# Reshaping a minibinder for a Parapedobacter Tat signal protein

The starting design is a 73-residue minibinder that lays two helices against a largely helical target, a Parapedobacter protein annotated as a Tat (twin-arginine translocation) pathway signal sequence.

Target sequence, possibly a single domain: MSTFNLDYEYDLYLSRVGLDKKKMDKSHRRETKRAFMAGAGSVLAMLGDIADMNEADAMAVLSRVKHDVAEYWVREATNSN

Starting binder: SSESSLEEVIAEFLAFLFAPFSTLLSVISSSSSSSEEELEEAHSRFESADEEEERRLWRRLQRAVRRERRRRR

Predicted structure:
């Protein structure tokens, strides 16, 4: 049985970005979880897509996605002030 | 023994992808302990996949998908 759990990952995400469920109103909690789960769903779809590629193309897709995610969050860190 | 289900391979691959992301967020979100050196290390670690392990997981994924398609015929 898999040990990967999206609800656990969502709770970890909230912790990492400093969001407290008790301080979030109902609308904020709902919108945040919807966005998180949509992002996770997109990654799952990507796994399906790359299974049909050759190895070199699959690795390039993974590399590009990781680069884009890292670039986004580094930019967020420099602009959050 | 080496015949993982599609669900198991997907879960393992997601865990592989998500673990370094959580580390990246931890460094980026820590305002009092974040330094340029720590941010650069977290960025580099996130982008620098264990390439051999990544290829291994992808090969397992492709096998599992092909196996599942045969079973659903």
């Amino acid at each position: 049985m898999s040990t990967f759990n999206l609800d656990y990952e969502y709770d970890l995400y909230l912790s990492r970005v400093g969001l407290d469920k008790k301080k979030m109103d109902k609308s904020h909690r709902r919108e945040t979880k919807r966005a998180f789960m949509a992002g996770a769903g997109s990654v799952l779809a990507m796994l399906g897509d790359i299974a049909d590629m050759n190895e070199a193309d699959a690795m390039a897709v993974l590399s590009r996605v990781k680069h884009d995610v890292a670039e986004y969050w580094v930019r967020e860190a420099t602009n959050s002030n | 023994s080496s015949e993982s289900s599609l669900e198991e391979v997907i879960a393992e691959f997601l865990a592989f992808l998500f673990a370094p992301f959580s580390t990246l967020l931890s460094v980026i979100s820590s305002s009092s302990s974040s330094s340029e050196e720590e941010l650069e290390e977290a960025h580099s670690r996130f982008e620098s996949a264990d390439e051999e392990e990544e290829r291994r997981l992808w090969r397992r994924l492709q096998r599992a998908v092909r196996r599942e398609r045969r079973r659903r015929r």

On the binder's first helix, F13, L14 and F18 cover a mostly nonpolar patch around target F4, A40 and L47, while binder F21, L25 and I28 gather around target W73. The second helix sets F46 against target K66, V69 and A70, rests W58 by target I50 and M59, and pairs arginines with the target's acidic D52 and E55.

All complexes here are computer models, so both contacts and outcomes are predictions rather than measurements. Each design adds mutations to the template, meaning the best binder so far.

## 1. What do F46Y and W58L do to the starting design?

Predicted binding is essentially unchanged, and the start remains the template. Y46 keeps the phenylalanine's neighbours. The smaller L58 gives up target N54 and a hydrogen bond to the I50 backbone but still touches I50, E55, A58 and M59, suggesting that leucine can supply much of tryptophan's packing.

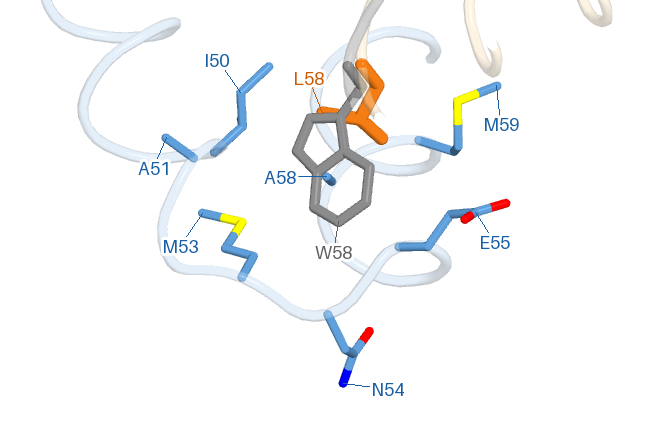
W58L beside target I50, A58 and M59, with the old side chain gray, the new one orange and target residues blue. Here and below, any dashes link polar atoms that lie close in one sampled model; the text follows the consensus of the predictions, so the two can differ.

## 2. How does a design with F18N, L25I, R55A and W58F fare?

It ranks far lower. The small, polar N18 loses target F4 and A40, I25 loses target Y13 and R16, and A55 cannot form the salt bridge to target E55. F58 retains most of the old packing. With several patches thinned at once, no single mutation can be blamed.

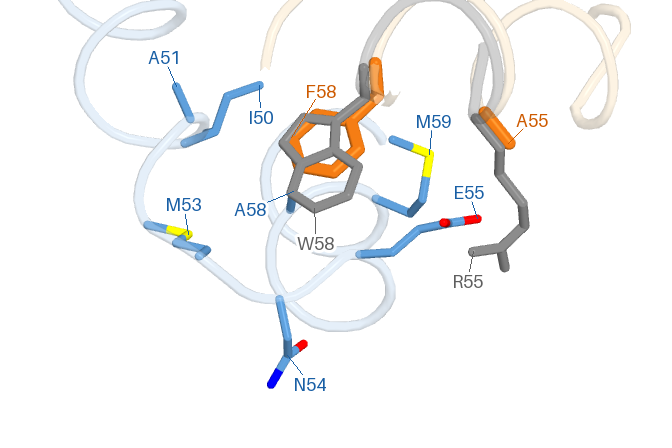
W58F and R55A near target I50, E55 and M59.

## 3. What follows from L17V, F21Q, A49L and V65Y?

Predicted binding is sharply reduced, and the binder cannot be placed reliably. In the template, F21 lies against target V69 and W73, and V65 against target A51. Replacing the first with polar glutamine or crowding the second site with tyrosine could be costly, though there are no new contacts to check.

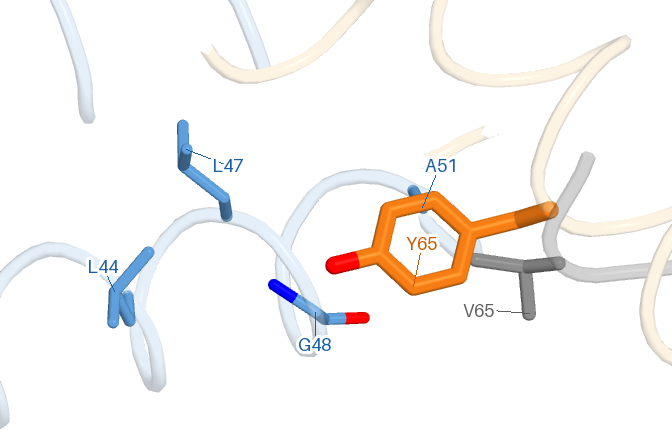
V65Y with target L47, G48 and A51.

## 4. What is the effect of tyrosines at L14Y and F21Y?

The pair is computed to be strongly unfavorable. Y14 keeps target F4 and trades L47 for L6, A40, V43 and L44. Y21 keeps its partners, while binder S22 and S26 lose interactions with target R16. One possible cost is placing hydroxyl groups in nonpolar surroundings without hydrogen-bond partners.

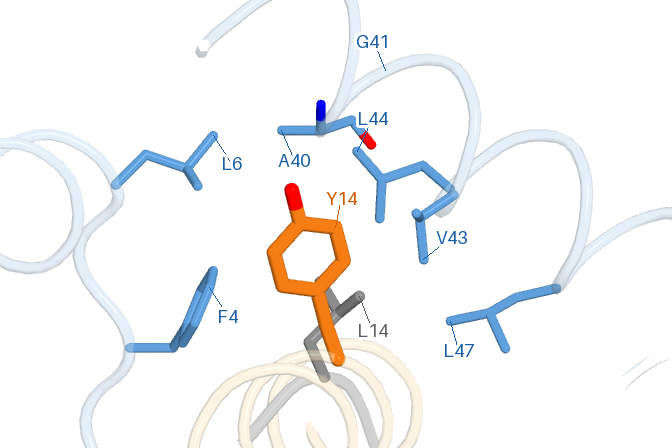
L14Y among target F4, L6, A40, V43, L44 and L47.

## 5. Where do F18Y and V65I leave the design?

It ranks far below the template, with no dependable model of the complex. Binder F18 normally sits among target F4, E9 and A40, where an extra hydroxyl may fit poorly. The larger isoleucine beside target A51 could also contribute.

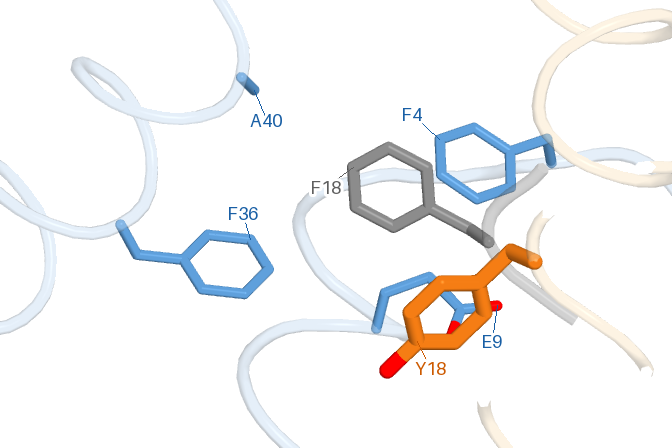
F18Y near target F4, E9, F36 and A40.

## 6. How do I28V and F46Y compare with the template?

Predicted binding is improved, and this design becomes the template. V28 stays on target W73 and exchanges A77 for V74, while Y46 still meets target K66, V69 and A70. Since F46Y also appears in the neutral design 1, a better fit for valine is plausible, but neither mutation is tested alone.

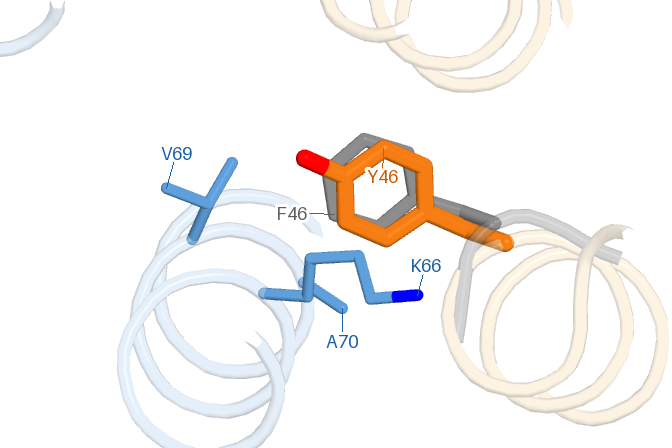
F46Y against target K66, V69 and A70.

## 7. What happens with I10H and F18M?

They are expected to hurt considerably. I10 only grazes the target, and histidine finds no lasting contact. M18 holds target F4 but lets go of E9 and A40, and binder S22 loses its hydrogen bond to target R16. A flexible methionine probably fills this site less well than a flat ring.

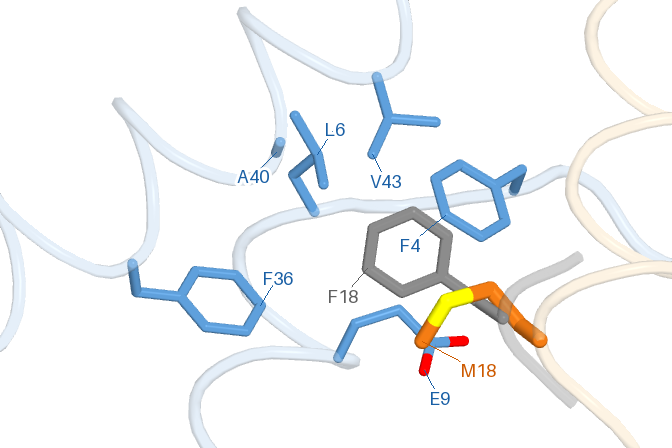
F18M beside target F4, E9 and A40.

## 8. How does the template respond to L17M and Y46L?

The result is predicted to bind much more weakly. M17 settles against target L62, but L46 retains only target A70, losing K66 and V69. Both phenylalanine and tyrosine span this patch, which suggests that position 46 benefits from the reach of an aromatic ring.

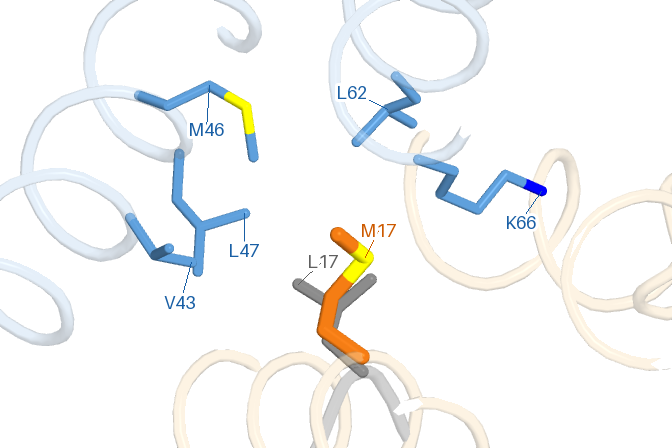
L17M near target V43, M46, L47 and L62.

## 9. What comes of E8R and L61I?

Predicted binding falls steeply, and no trustworthy arrangement emerges. Binder E8 has no regular partner in the template, whereas L61 rests on target L47 and A51. Isoleucine branches nearer the backbone and might disturb that fit, although the charge reversal at position 8 cannot be excluded.

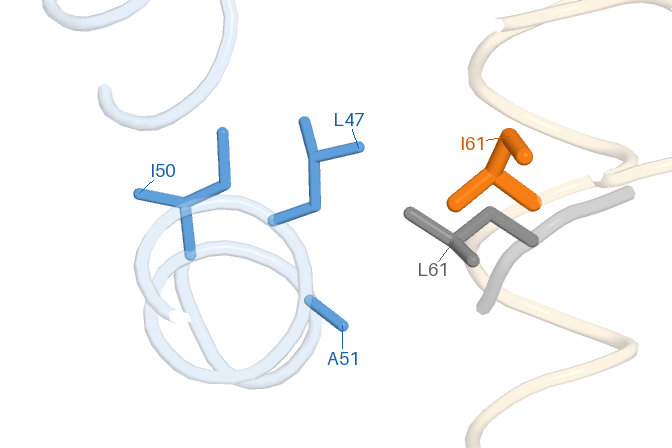
L61I with target L47, I50 and A51.

## 10. Where does a design carrying I10R and S22Y rank?

It ranks about level with the template, which is retained. Position 10 stays peripheral. Y22 replaces serine's hydrogen bond to target R16 with bonds to the side chain and backbone of E9, and leans on L12 and Y13. These added contacts bring no clear predicted gain.

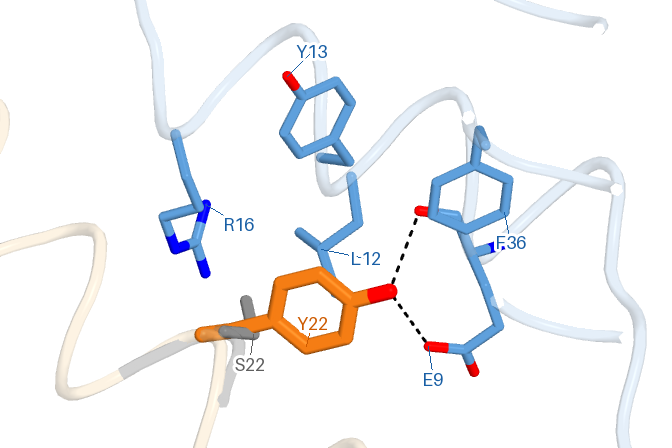
S22Y among target E9, L12, Y13 and R16.

## 11. What do E8L, R55A, R59N and Q62L do together?

This set is computed to be highly unfavorable, leaving the binder's placement uncertain. It removes the arginines that pair with target E55 and the glutamine that hydrogen-bonds to the target backbone at A51 and M53. Losing that polar network is a likely cause, and an exposed leucine at position 8 may add to it.

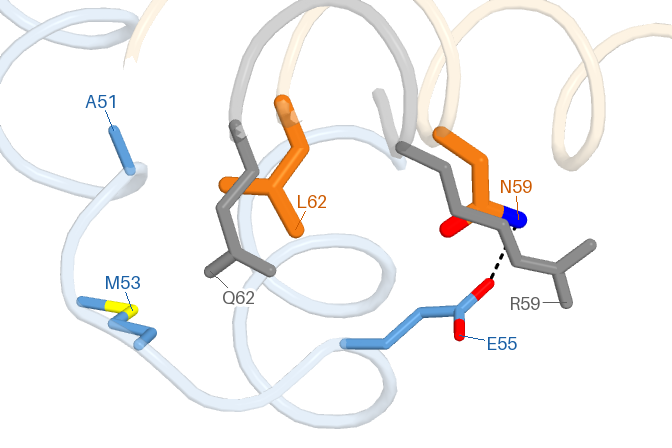
Q62L and R59N near target A51, M53 and E55.

## 12. How do V28A and R55W affect predicted binding?

It is greatly reduced. A28 still reaches target W73 but no longer V74. W55 lies against target E55 and M59 without the charge needed for a salt bridge. Either loss could matter, and new contacts elsewhere do not appear to compensate.

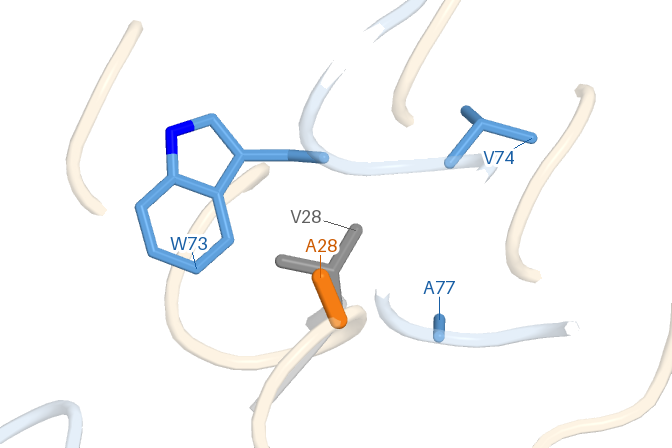
V28A beside target W73, V74 and A77.

## 13. What is the outcome of F18W, S22R, H43F and E47R?

The design ranks lower. W18 extends to target F36 and V43, and R22 swaps a hydrogen bond with target R16 for a salt bridge with E9. However, F43 loses target V74, and R47 loses its hydrogen bonds to target K66 and H67. These losses, along with a positive charge placed near that lysine, may outweigh the gains.

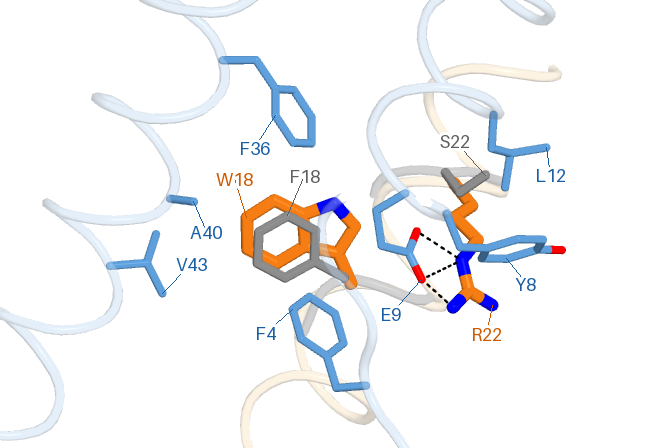
F18W and S22R with target F4, E9, L12, F36 and V43.

## 14. What about L14V and F21A?

The pair is expected to hurt badly, and the models settle on no reliable complex. Both mutations shorten nonpolar side chains: L14 normally reaches target F4 and L47, and F21 covers target V69 and W73. The replacements probably leave gaps beneath the binder's first helix.

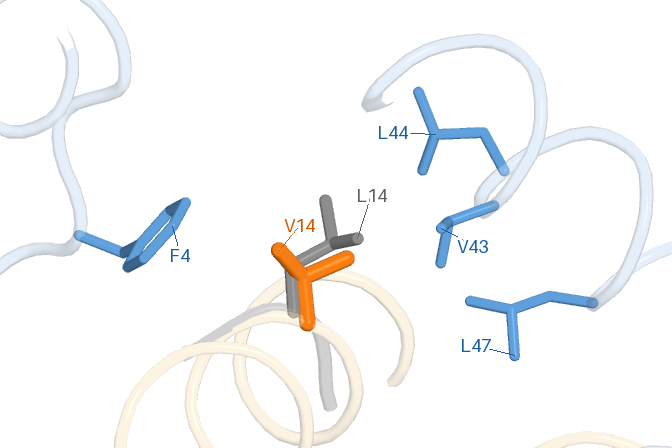
L14V near target F4, V43, L44 and L47.

## 15. What results from S29A and Q62R?

Predicted binding is about the same, so neither is carried forward. A29 exchanges a hydrogen bond to the backbone of target R16 for contact with V17. R62 loses glutamine's bonds to the target backbone and only brushes A51, M53 and N54. Those hydrogen bonds seem dispensable in this setting.

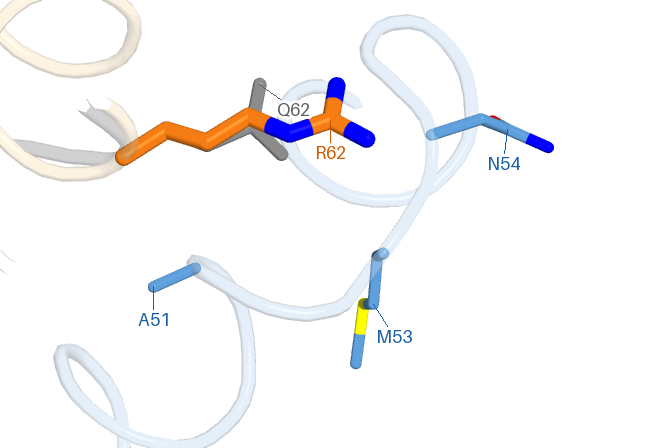
Q62R beside target A51, M53 and N54.

## 16. How does the combination L24F, S26A, E47L and W58L perform?

It is predicted to bind more tightly and becomes the new template. F24 extends from target A70 onto W73 and V74, and A26 stays against target R16. Binder L47 gives up glutamate's hydrogen bonds and lies along target K66, H67 and A70, while L58 behaves much as in design 1. Broader nonpolar coverage of this target helix may explain the gain, though the four mutations cannot be separated.

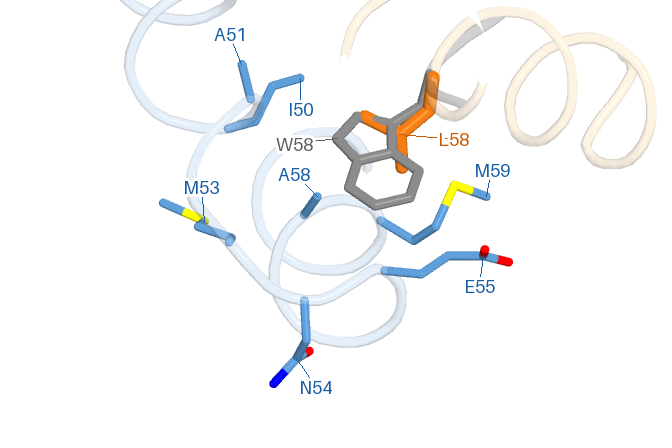
W58L among target I50, E55, A58 and M59.

## 17. What do P20Q and L61Y do to this template?

The design ranks higher, and both mutations are carried forward. Where proline has no steady partner, Q20 hydrogen-bonds to target K66, and removing proline may also steady the helix. Y61 preserves the packing on target L47 and A51 and adds a hydrogen bond to that leucine's backbone. Either or both could be responsible.

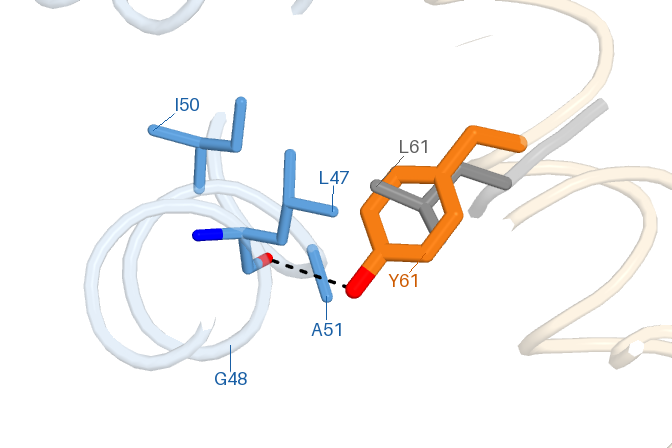
L61Y against target L47, G48, I50 and A51.

## 18. How do F24V and Q62W play out?

Predicted binding is much reduced, so the template stands. V24 loses target V74 and only skims A70 and W73. W62 spreads over target A51 and M53 through E55 but loses the hydrogen bond to the M53 backbone. The result fits a valuable role for the ring at position 24, although the bulky tryptophan may carry its own cost.

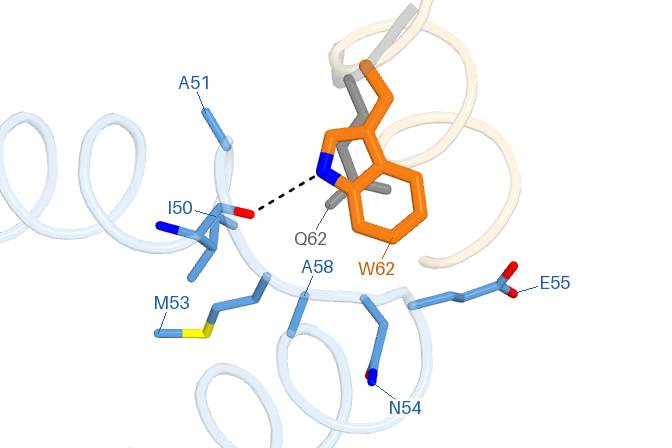
Q62W near target I50, A51, M53, N54 and E55.

## The best design and what this target wants

Design 17 is the best overall and ranks far higher than the start. It carries P20Q, L24F, S26A, I28V, F46Y, E47L, W58L and L61Y.

Final binder: SSESSLEEVIAEFLAFLFAQFSTFLAVVSSSSSSSEEELEEAHSRYLSADEEEERRLLRRYQRAVRRERRRRR

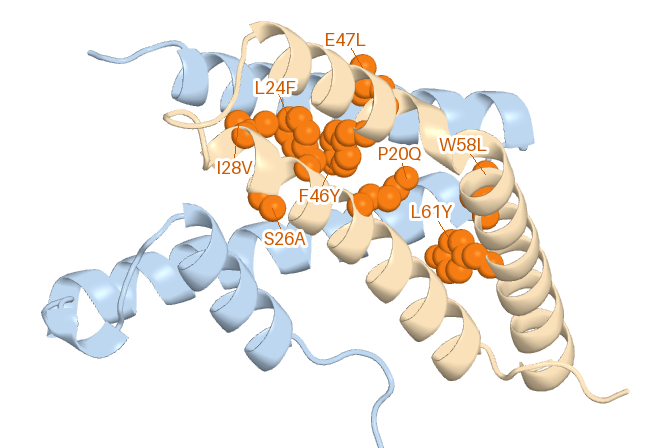
The whole final complex, with the target pale blue, the binder pale orange and side chains that differ from the start as orange spheres.

Because mutations always come in groups, preferences at single positions are inferences. On the binder's first helix, the predictions favor leucine at 14 and phenylalanine at 18 for the patch around target F4. They also favor a nonpolar cluster around target W73, with phenylalanines at 21 and 24, leucine at 25 and valine at 28. Glutamine at 20 offers target K66 a hydrogen bond.

On the second helix, they favor an aromatic ring at 46 and leucine at 47 beside target K66, tyrosine at 61 against target L47, and arginines at 55 and 59 facing target E55. Leucine suffices at binder position 58, and positions 10, 22, 29 and 62 tolerate some variation.

The predictions argue against shrinking the nonpolar side chains at 14, 18, 21 and 24, adding polar groups at 14, 18 or 21, removing the ring at 46, or giving up the positive charge at 55. Extra contacts alone are a poor guide, since several designs gain them and still rank level or lower.